Mutations in a minibinder against ribosomal protein uL18

The target is large ribosomal subunit protein uL18 from an unclassified member of the Parcubacteria group.

Target sequence: MSDIFEQKRISKQKRANRTRAKIFGTSERPRLCVFRSNKHLYVQIINDQIQKTLVSASDLDLKKKVVGVEAAKSVGKIAAEKAIAVKIESVVFDRGGYEYHGRVKAAAEGAREGGLKF

Starting binder sequence: SEEELDEELKELAEKLFEPLKEKFAEELKETGHMDIDGSARLPSGLKVFINLWLLYSKEEKEFILPLNFTYRKKGEYYSVGFVIEEKAEEEEQ

Structure prediction before any mutation:
């Protein structure tokens, strides 16, 4: 039993992925953070010394539609290329409490292919 | 406790999401994303740094908030990440 008014509402789905890690990014080695949802992967590179986001990338920015592990690798590579453009060569990898496989591993591999050391 | 801190951080993330989504909805649909850095003090007194990223997925019609909290406890630095996703309201058919 619903009225037309409620049928226009989209069910709200909030996913909070929590991780706890003893990781700190510096100007010399900023922190590369991975965030994962069911369909997407998001990457930030953060300088914790000054509390600033230096780079952000996601598979939503890909010109070509790819999914899964392939998309995650591309995102990691793009993040690395952006980082190198602003003279970042080394990072601390923050897997965010996710297991190191699948899309998380692919993002790390892509970042290494893009030239980041960690 | 760790659970209480996690709930405070989750509540803060949810409180940040709605106003940011509402304020920037139209810009996000055009630009795709927005980075915001800031800080806050939790009810428990703990100061946290916030690096957030507000996104809109045109394919899924969802607003998305990946965010990272950073804080210091007993001389160590910690980070906690959240991703909040919410379906946008559907338009009239």
């Amino acid at each position: 039993m619903s009225d037309i008014f409620e049928q226009k509402r989209i069910s709200k789905q909030k996913r909070a992925n929590r991780t706890r890690a003893k990781i700190f990014g510096t100007s010399e080695r900023p922190r590369l953070c991975v965030f994962r949802s069911n369909k997407h992967l998001y990457v930030q590179i953060i300088n914790d010394q000054i509390q600033k986001t230096l780079v952000s990338a996601s598979d939503l920015d890909l010109k070509k539609k790819v999914v899964g592990v392939e998309a995650a690798k591309s995102v990691g590579k793009i993040a690395a290329e952006k980082a190198i453009a602003v003279k970042i060569e080394s990072v601390v990898f923050d897997r965010g409490g996710y297991e190191y496989h699948g899309r998380v591993k692919a993002a790390a591999e892509g970042a290494r292919e893009g030239g980041l050391k960690f | 406790s760790e659970e209480e801190l996690d709930e405070e951080l989750k509540e803060l993330a949810e409180k940040l999401f709605e106003p940011l989504k509402e304020k920037f909805a139209e810009e996000l649909k055009e630009t795709g994303h927005m980075d915001i850095d800031g800080s806050a003090r939790l009810p428990s007194g703990l100061k946290v740094f916030i690096n957030l990223w507000l996104l809109y997925s045109k394919e899924e019609k969802e607003f998305i908030l990946p965010l990272n909290f950073t804080y210091r406890k007993k001389g160590e630095y910690y980070s906690v990440g959240f991703v909040i996703e919410e379906k946008a309201e559907e338009e009239e058919q």

Every structure and binding outcome here comes from computed prediction, not measurement.

The first mutant examines Ser57Tyr, at a second-strand binder serine that rests against target Leu60. Predicted binding is essentially unaffected, and the starting design remains the current lead. The tyrosine reaches target His40 and Asp59, but the pose shifts and contacts lost elsewhere may cancel the gain.

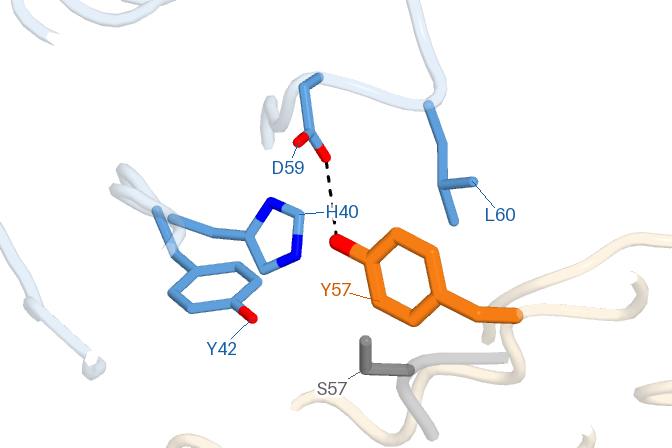
Ser57Tyr near target His40, Asp59 and Leu60, with the old side chain gray, the new one orange and target residues blue. The close-ups each come from a single predicted structure, whose polar contacts are dashed; a bond that most other predictions lack is treated as absent in the text.

Ser57Leu, Thr70Tyr and Glu86Trp replace residues that respectively touch target Leu60, hydrogen-bond to Arg31 and lie against Lys12. Introduced together, they severely impair predicted binding. No reliable pose emerges, so contacts cannot explain the loss.

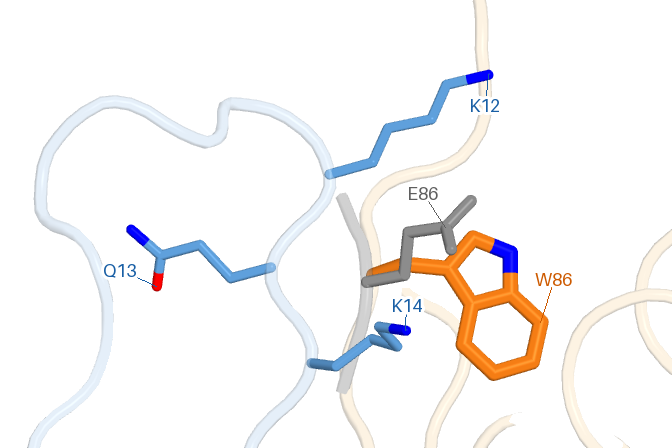
Glu86Trp with target Lys12, Gln13 and Lys14.

Trp53Phe shrinks a second-strand ring that covers target Tyr42, Gln44 and Ser56 to Ser58. It makes for a better predicted binder and becomes the current lead. The phenylalanine keeps target Tyr42, Gln44 and Ser56, while binder Asn51 gains a backbone hydrogen bond to target Gln44. A smaller side chain may let the strands settle closer.

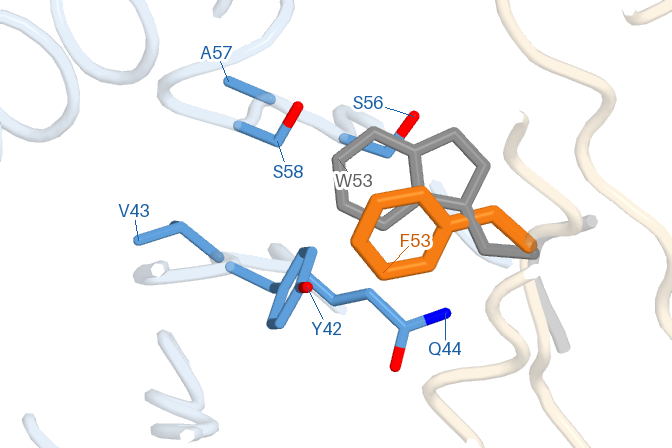
Trp53Phe with target Tyr42, Gln44 and Ser56 to Ser58.

Val83Ala trims a fourth-strand residue lying against target Phe35 and Tyr42. For this mutant, the computed strength of binding persists, and the lead stands. The alanine leaves target Tyr42, but a new main-chain hydrogen bond with target Arg15 perhaps compensates.

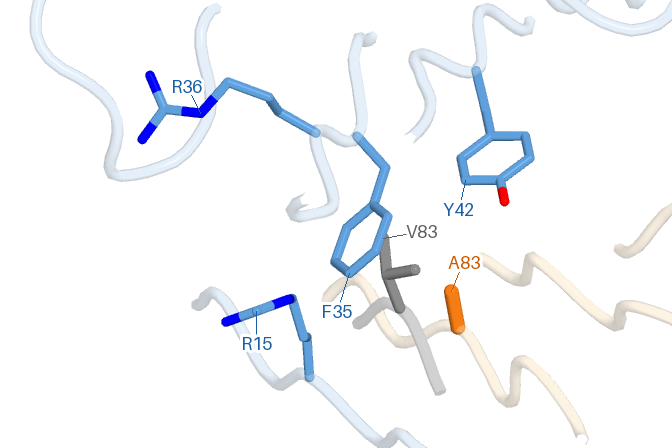
Val83Ala with target Arg15, Phe35 and Tyr42.

Lys10Glu alters a helix residue with no stable partner, Phe53Thr removes the ring from target Tyr42, Gln44 and Ser56, and Leu67Ile changes a residue grazing target Phe35. With these mutations, the binder is predicted to bind more tightly, and all three are carried forward. Binder Thr53 hydrogen-bonds to target Gln44, and binder Asn51 and Pro66 gain hydrogen bonds to target Thr53 and Gln44, respectively. Binder Glu10 and Ile67 make only glancing contact. A small hydroxyl side chain plausibly suits the glutamine's amide, although its contribution is not isolated.

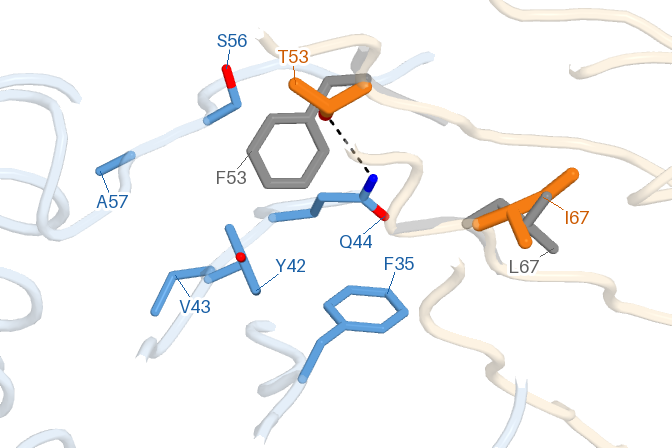
Phe53Thr and Leu67Ile with target Phe35, Tyr42 and Gln44.

The next mutant combines Glu10Met, Asp37Ile and Ser79Val. Binder Glu10 skims target Arg15, Asp37 lies along target Lys52 and hydrogen-bonds to target Thr53, and Ser79 bonds to target Ala21 and Asp94. Modelled recognition of the target is far poorer than in the current lead. Binder Met10 meets target Ala16 and Val79 meets target Ile23 and Arg31, but the bonds from position 37 and the bond to target Asp94 disappear. Hydrocarbon side chains cannot replace these polar interactions, which probably contributes.

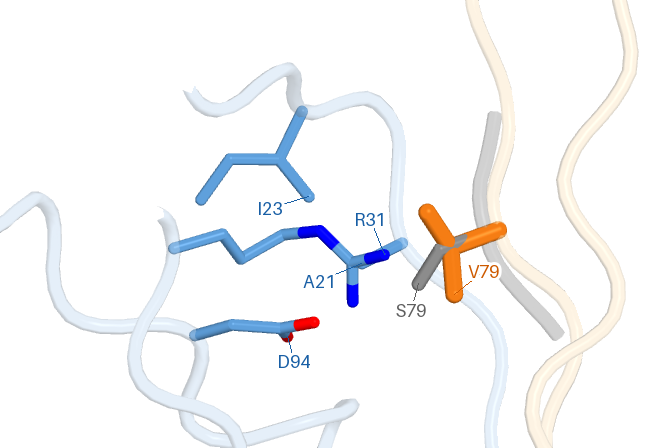
Ser79Val with target Ala21, Ile23, Arg31 and Asp94.

Here Ile64Val, Asn68Met and Phe82Gln are examined. Binder Ile64 touches target Tyr42, Asn68 hydrogen-bonds to target Arg31 beside Phe35 and Ile46, and Phe82 leans on target Arg18. Predicted binding is largely unaffected, so none is kept. The valine still reaches target Tyr42, and the glutamine makes only faint contacts. The methionine gives up the hydrogen bond for added packing against target Cys33, possibly an even trade.

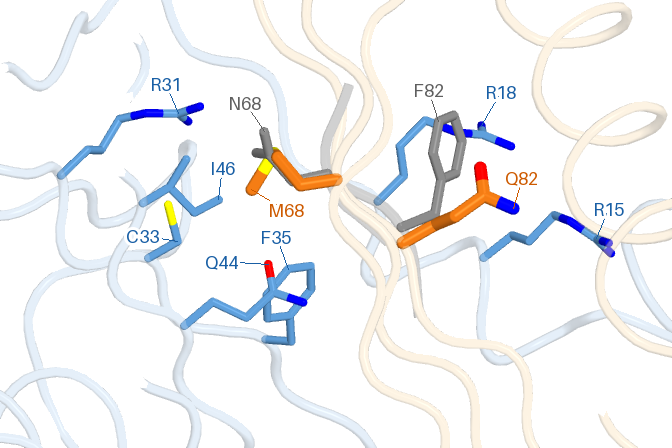
Asn68Met and Phe82Gln with target Arg18, Arg31, Cys33 and Phe35.

Glu2Leu replaces a helix residue resting on target Arg20, and Glu86Tyr one with no lasting contact in the current lead. Introduced into this binder, they have no appreciable effect on predicted binding. The leucine hardly reaches target Arg20, while the tyrosine meets target Ile10 and Lys12. Extra packing near the target's N-terminus may add little, or be offset by contacts lost at binder Glu60 and Glu85.

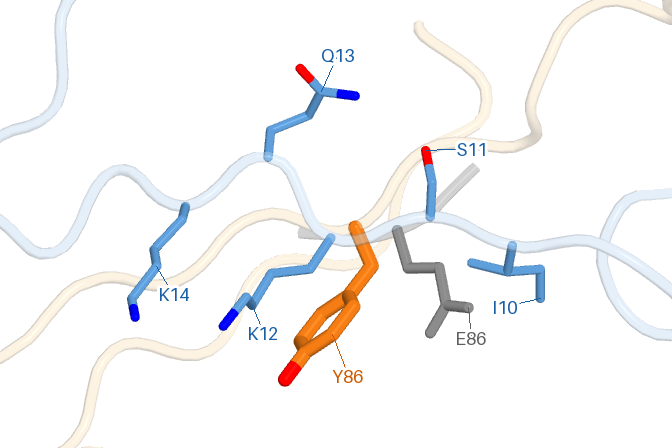
Glu86Tyr with target Ile10 to Lys14.

Leu52Phe enlarges a second-strand residue that only brushes target Gln44. Against the target, it makes for a worse predicted binder. The contacts are unchanged and do not explain this, though the ring might crowd the binder's own fold.

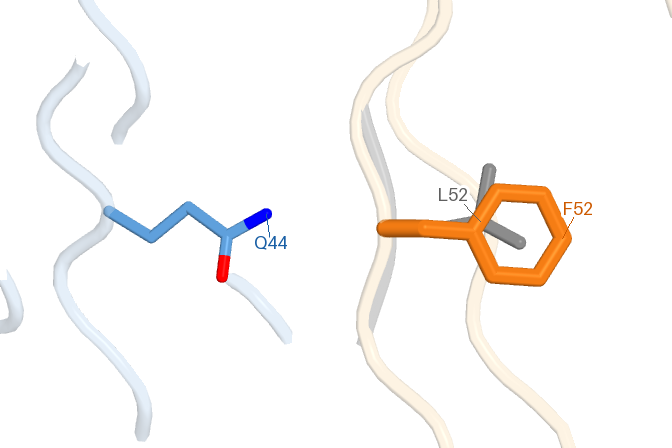
Leu52Phe with target Gln44.

Asp35Asn, Glu59Ser and Val83Trp change residues that respectively hydrogen-bond to target Ser56, form a salt bridge with Lys65, and sit against Phe35 and Tyr42. For this mutant, the predicted strength of binding shrinks sharply. That hydrogen bond and salt bridge vanish, the tryptophan spreads over target Phe35, Ser37 and His40, and binder Asn51 and Pro66 lose hydrogen bonds. The bulky ring may displace neighbouring strands, but the lost charge pair could also matter.

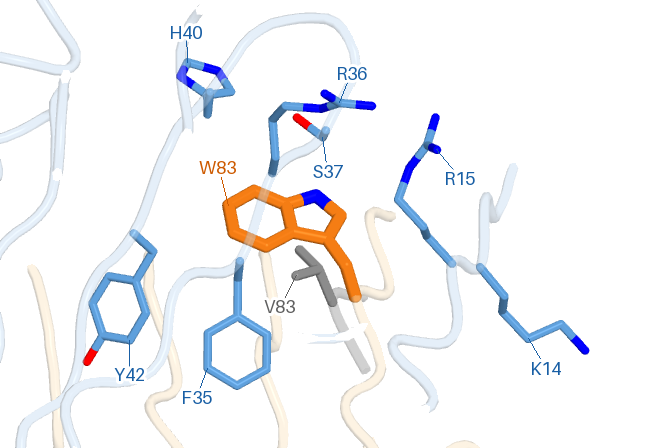
Val83Trp with target Phe35, Ser37, His40 and Tyr42.

Pro66Val and Asn68Asp lie in the third strand, where the proline contacts target Phe35, Tyr42 and Gln44 and the asparagine hydrogen-bonds to target Arg31. With both, the binder is expected to bind more tightly, and this mutant becomes the current lead. The valine preserves the proline's contacts, while the aspartate forms a salt bridge with target Arg31. Charge pairing and valine's preference for strands are both plausible causes.

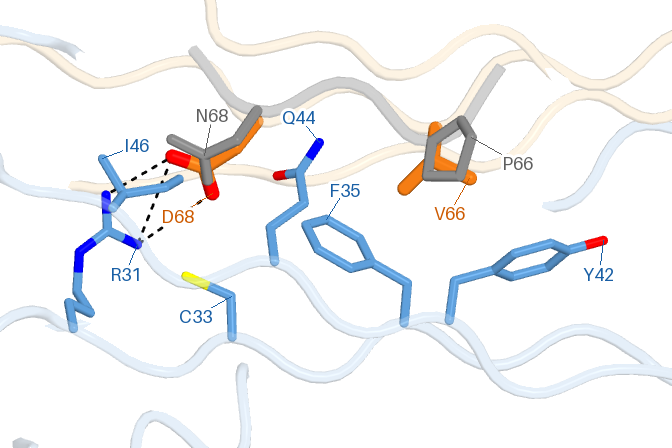
Pro66Val and Asn68Asp with target Arg31, Phe35, Tyr42 and Gln44.

Asp35Asn returns alongside Tyr78Gln. The aspartate contacts target Thr53 and Ser56, and the tyrosine lies against target Arg20. Predicted recognition is about equal to that of the current lead, which is retained. The asparagine keeps the hydrogen bond to target Ser56 this time, suggesting that charge is dispensable there, and the glutamine hydrogen-bonds to target Arg20.

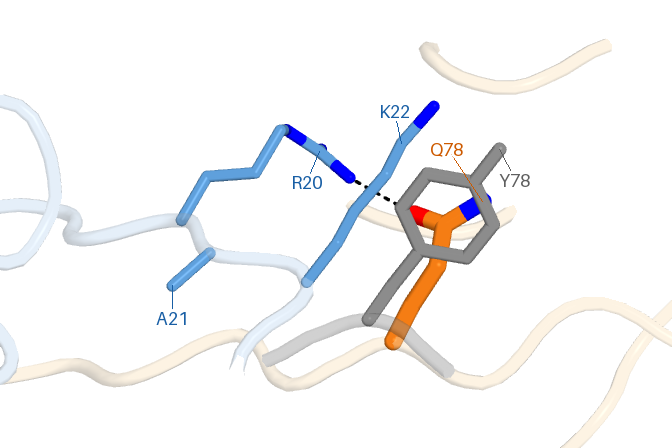
Tyr78Gln with target Arg20, Ala21 and Lys22.

Tyr78Gln is then examined alone, again removing the ring from target Arg20. Computed binding is essentially unaffected. A hydrogen bond to that arginine seems to substitute for ring packing, and comparison with the preceding mutant implies that Asp35Asn is also neutral in this lead.

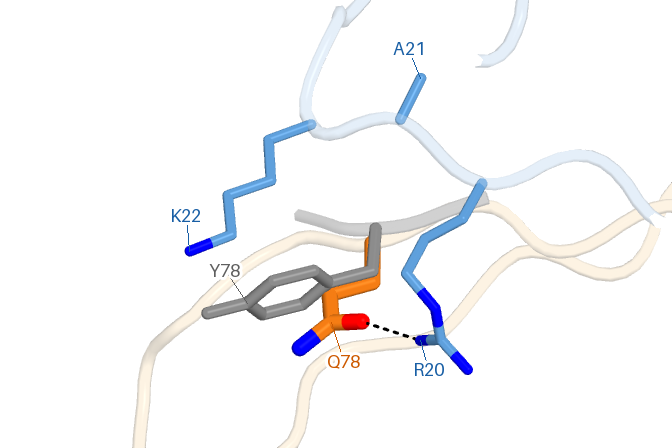
Tyr78Gln beside target Arg20 to Lys22.

Glu27Lys reverses a helix charge that has no steady partner on the target, and Leu52Ala shortens the leucine grazing target Gln44. When introduced, they have no evident effect on predicted binding. The lysine remains unengaged and the alanine only skims target Gln44 and Thr53, so the interface apparently needs neither original side chain.

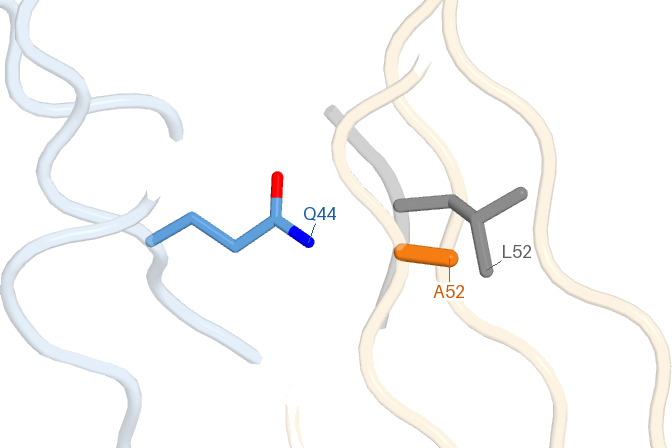
Leu52Ala with target Gln44.

Asp37Asn, Glu60Asp and Val66Pro come together. Binder Asp37 hydrogen-bonds to target Thr53, loop residue Glu60 engages target Lys39 and His40, and Val66 covers target Phe35 and Tyr42. The combination makes for a worse predicted binder. The asparagine and proline largely preserve their predecessors' contacts, but the shorter aspartate loses the salt bridge to target Lys39, and binder Asn51 loses its hydrogen bonds. Those losses may contribute, though no single mutation can be blamed.

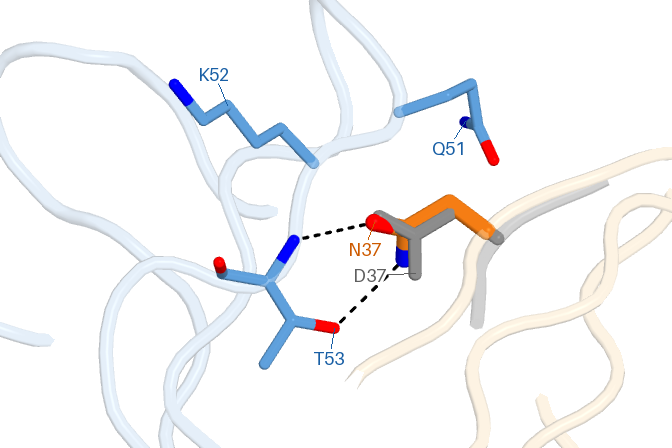
Asp37Asn with target Gln51, Lys52 and Thr53.

Glu60His, Thr70Lys and Glu85Arg replace the partner of target Lys39 and His40, a threonine now only near target Arg31 and Asp48, and a glutamate hydrogen-bonded to target Ser37 and Tyr42. The modelled strength of binding falls. The histidine scarcely reaches target His40, and the arginine keeps only target Tyr42. The lysine pairs with target Asp48 but sits close to Arg31. Added positive charge probably suits this basic surface poorly.

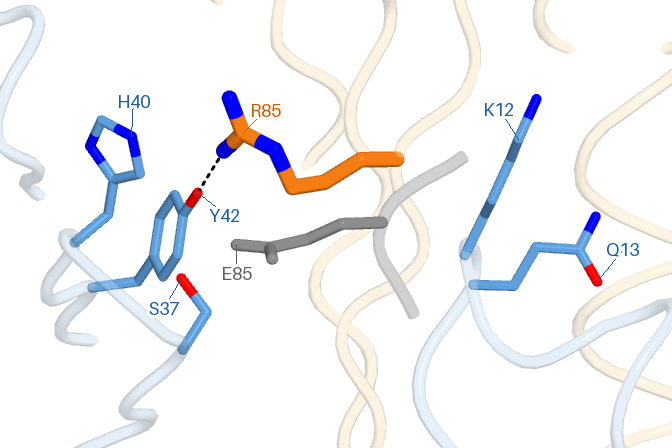
Glu85Arg with target Ser37, His40 and Tyr42.

Asn51Glu, Leu55Asp and Lys87Pro follow. Binder Asn51 hydrogen-bonds to target Gln44, Gln51 and Thr53, Leu55 nestles against target Tyr42 and Leu60, and Lys87 has no stable contact. With these mutations, the binder is predicted to bind less tightly. The proline reaches target Ser11 and Lys12, but the glutamate loses the bonds to target Gln51 and Thr53 and approaches Asp48, while the aspartate leaves target Tyr42. Charge repulsion and lost hydrophobic packing are both likely costs.

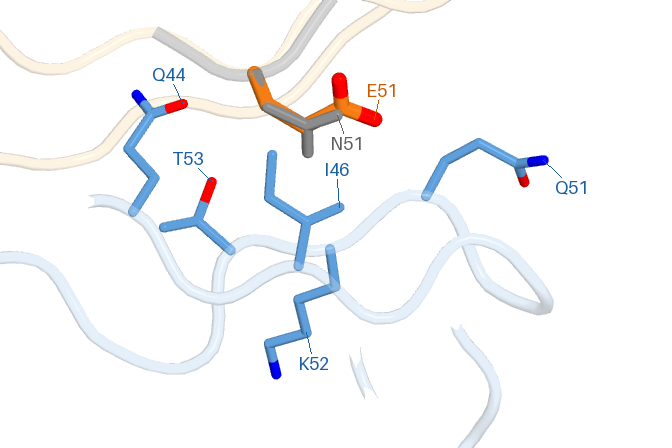
Asn51Glu with target Gln44, Ile46, Gln51 and Thr53.

Glu22Lys, at a helix position without lasting target contact, is paired with Tyr78Gln, at the ring beside target Arg20. In this mutant, computed recognition roughly matches that of the current lead. The lysine finds no partner, and the glutamine bonds to target Arg20 and touches Lys22, again apparently a fair exchange for the ring.

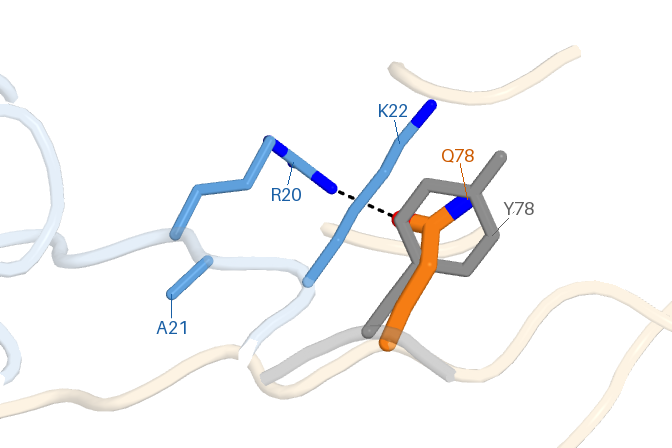
Tyr78Gln near target Arg20, Ala21 and Lys22.

Here Asp6Ser, Leu52Ile and Glu60Gln are examined. Binder Asp6 forms a salt bridge with target Arg18, Leu52 brushes target Gln44, and Glu60 engages target Lys39 and His40. Predicted binding is about the same, and the lead stands. The isoleucine behaves like the leucine, while the salt bridges to target Arg18 and Lys39 disappear, suggesting that they contribute little.

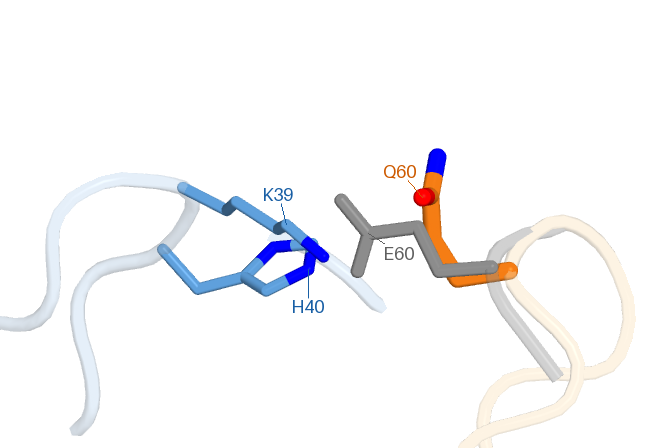
Glu60Gln with target Lys39 and His40.

The best design overall carries Lys10Glu, Trp53Thr, Pro66Val, Leu67Ile and Asn68Asp. It is predicted to bind far better than the starting design, and its interface is modelled with confidence.

Final binder sequence: SEEELDEELEELAEKLFEPLKEKFAEELKETGHMDIDGSARLPSGLKVFINLTLLYSKEEKEFILVIDFTYRKKGEYYSVGFVIEEKAEEEEQ

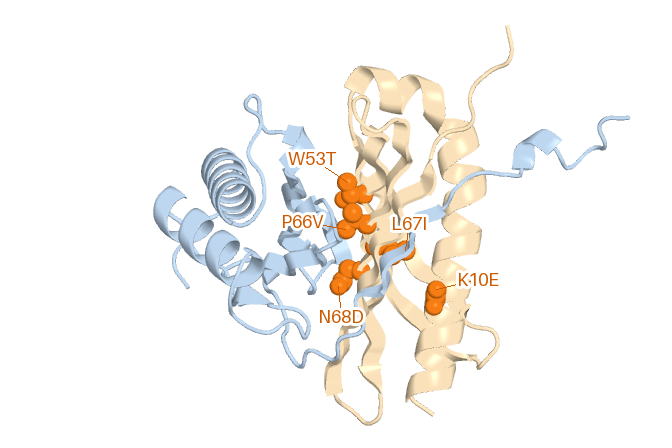
The whole final complex, with the target pale blue, the binder pale orange and side chains that differ from the start as orange spheres.

The predictions favor a binder whose strands cover target Phe35, Tyr42 and Leu60 with modest hydrophobic side chains, here Leu55, Ile64, Val66 and Val83, with alanine tolerated at 83. Around this patch they favor compact polar partners: binder Thr53 for target Gln44, binder Asp37 and Asn51 for target Thr53, and binder Asp68 for target Arg31. Most of these preferences are inferred from combined mutations, and only the gain from shrinking tryptophan to phenylalanine at 53 is shown alone.

Binder positions 6, 35, 60 and 78 accept some uncharged polar replacements without predicted gain or loss. The predictions argue against phenylalanine at 52 and, less certainly because several mutations came together, against tryptophan at 83, large or positive residues at 70, arginine at 85, acids at 51 and 55, and replacement of binder Asp37.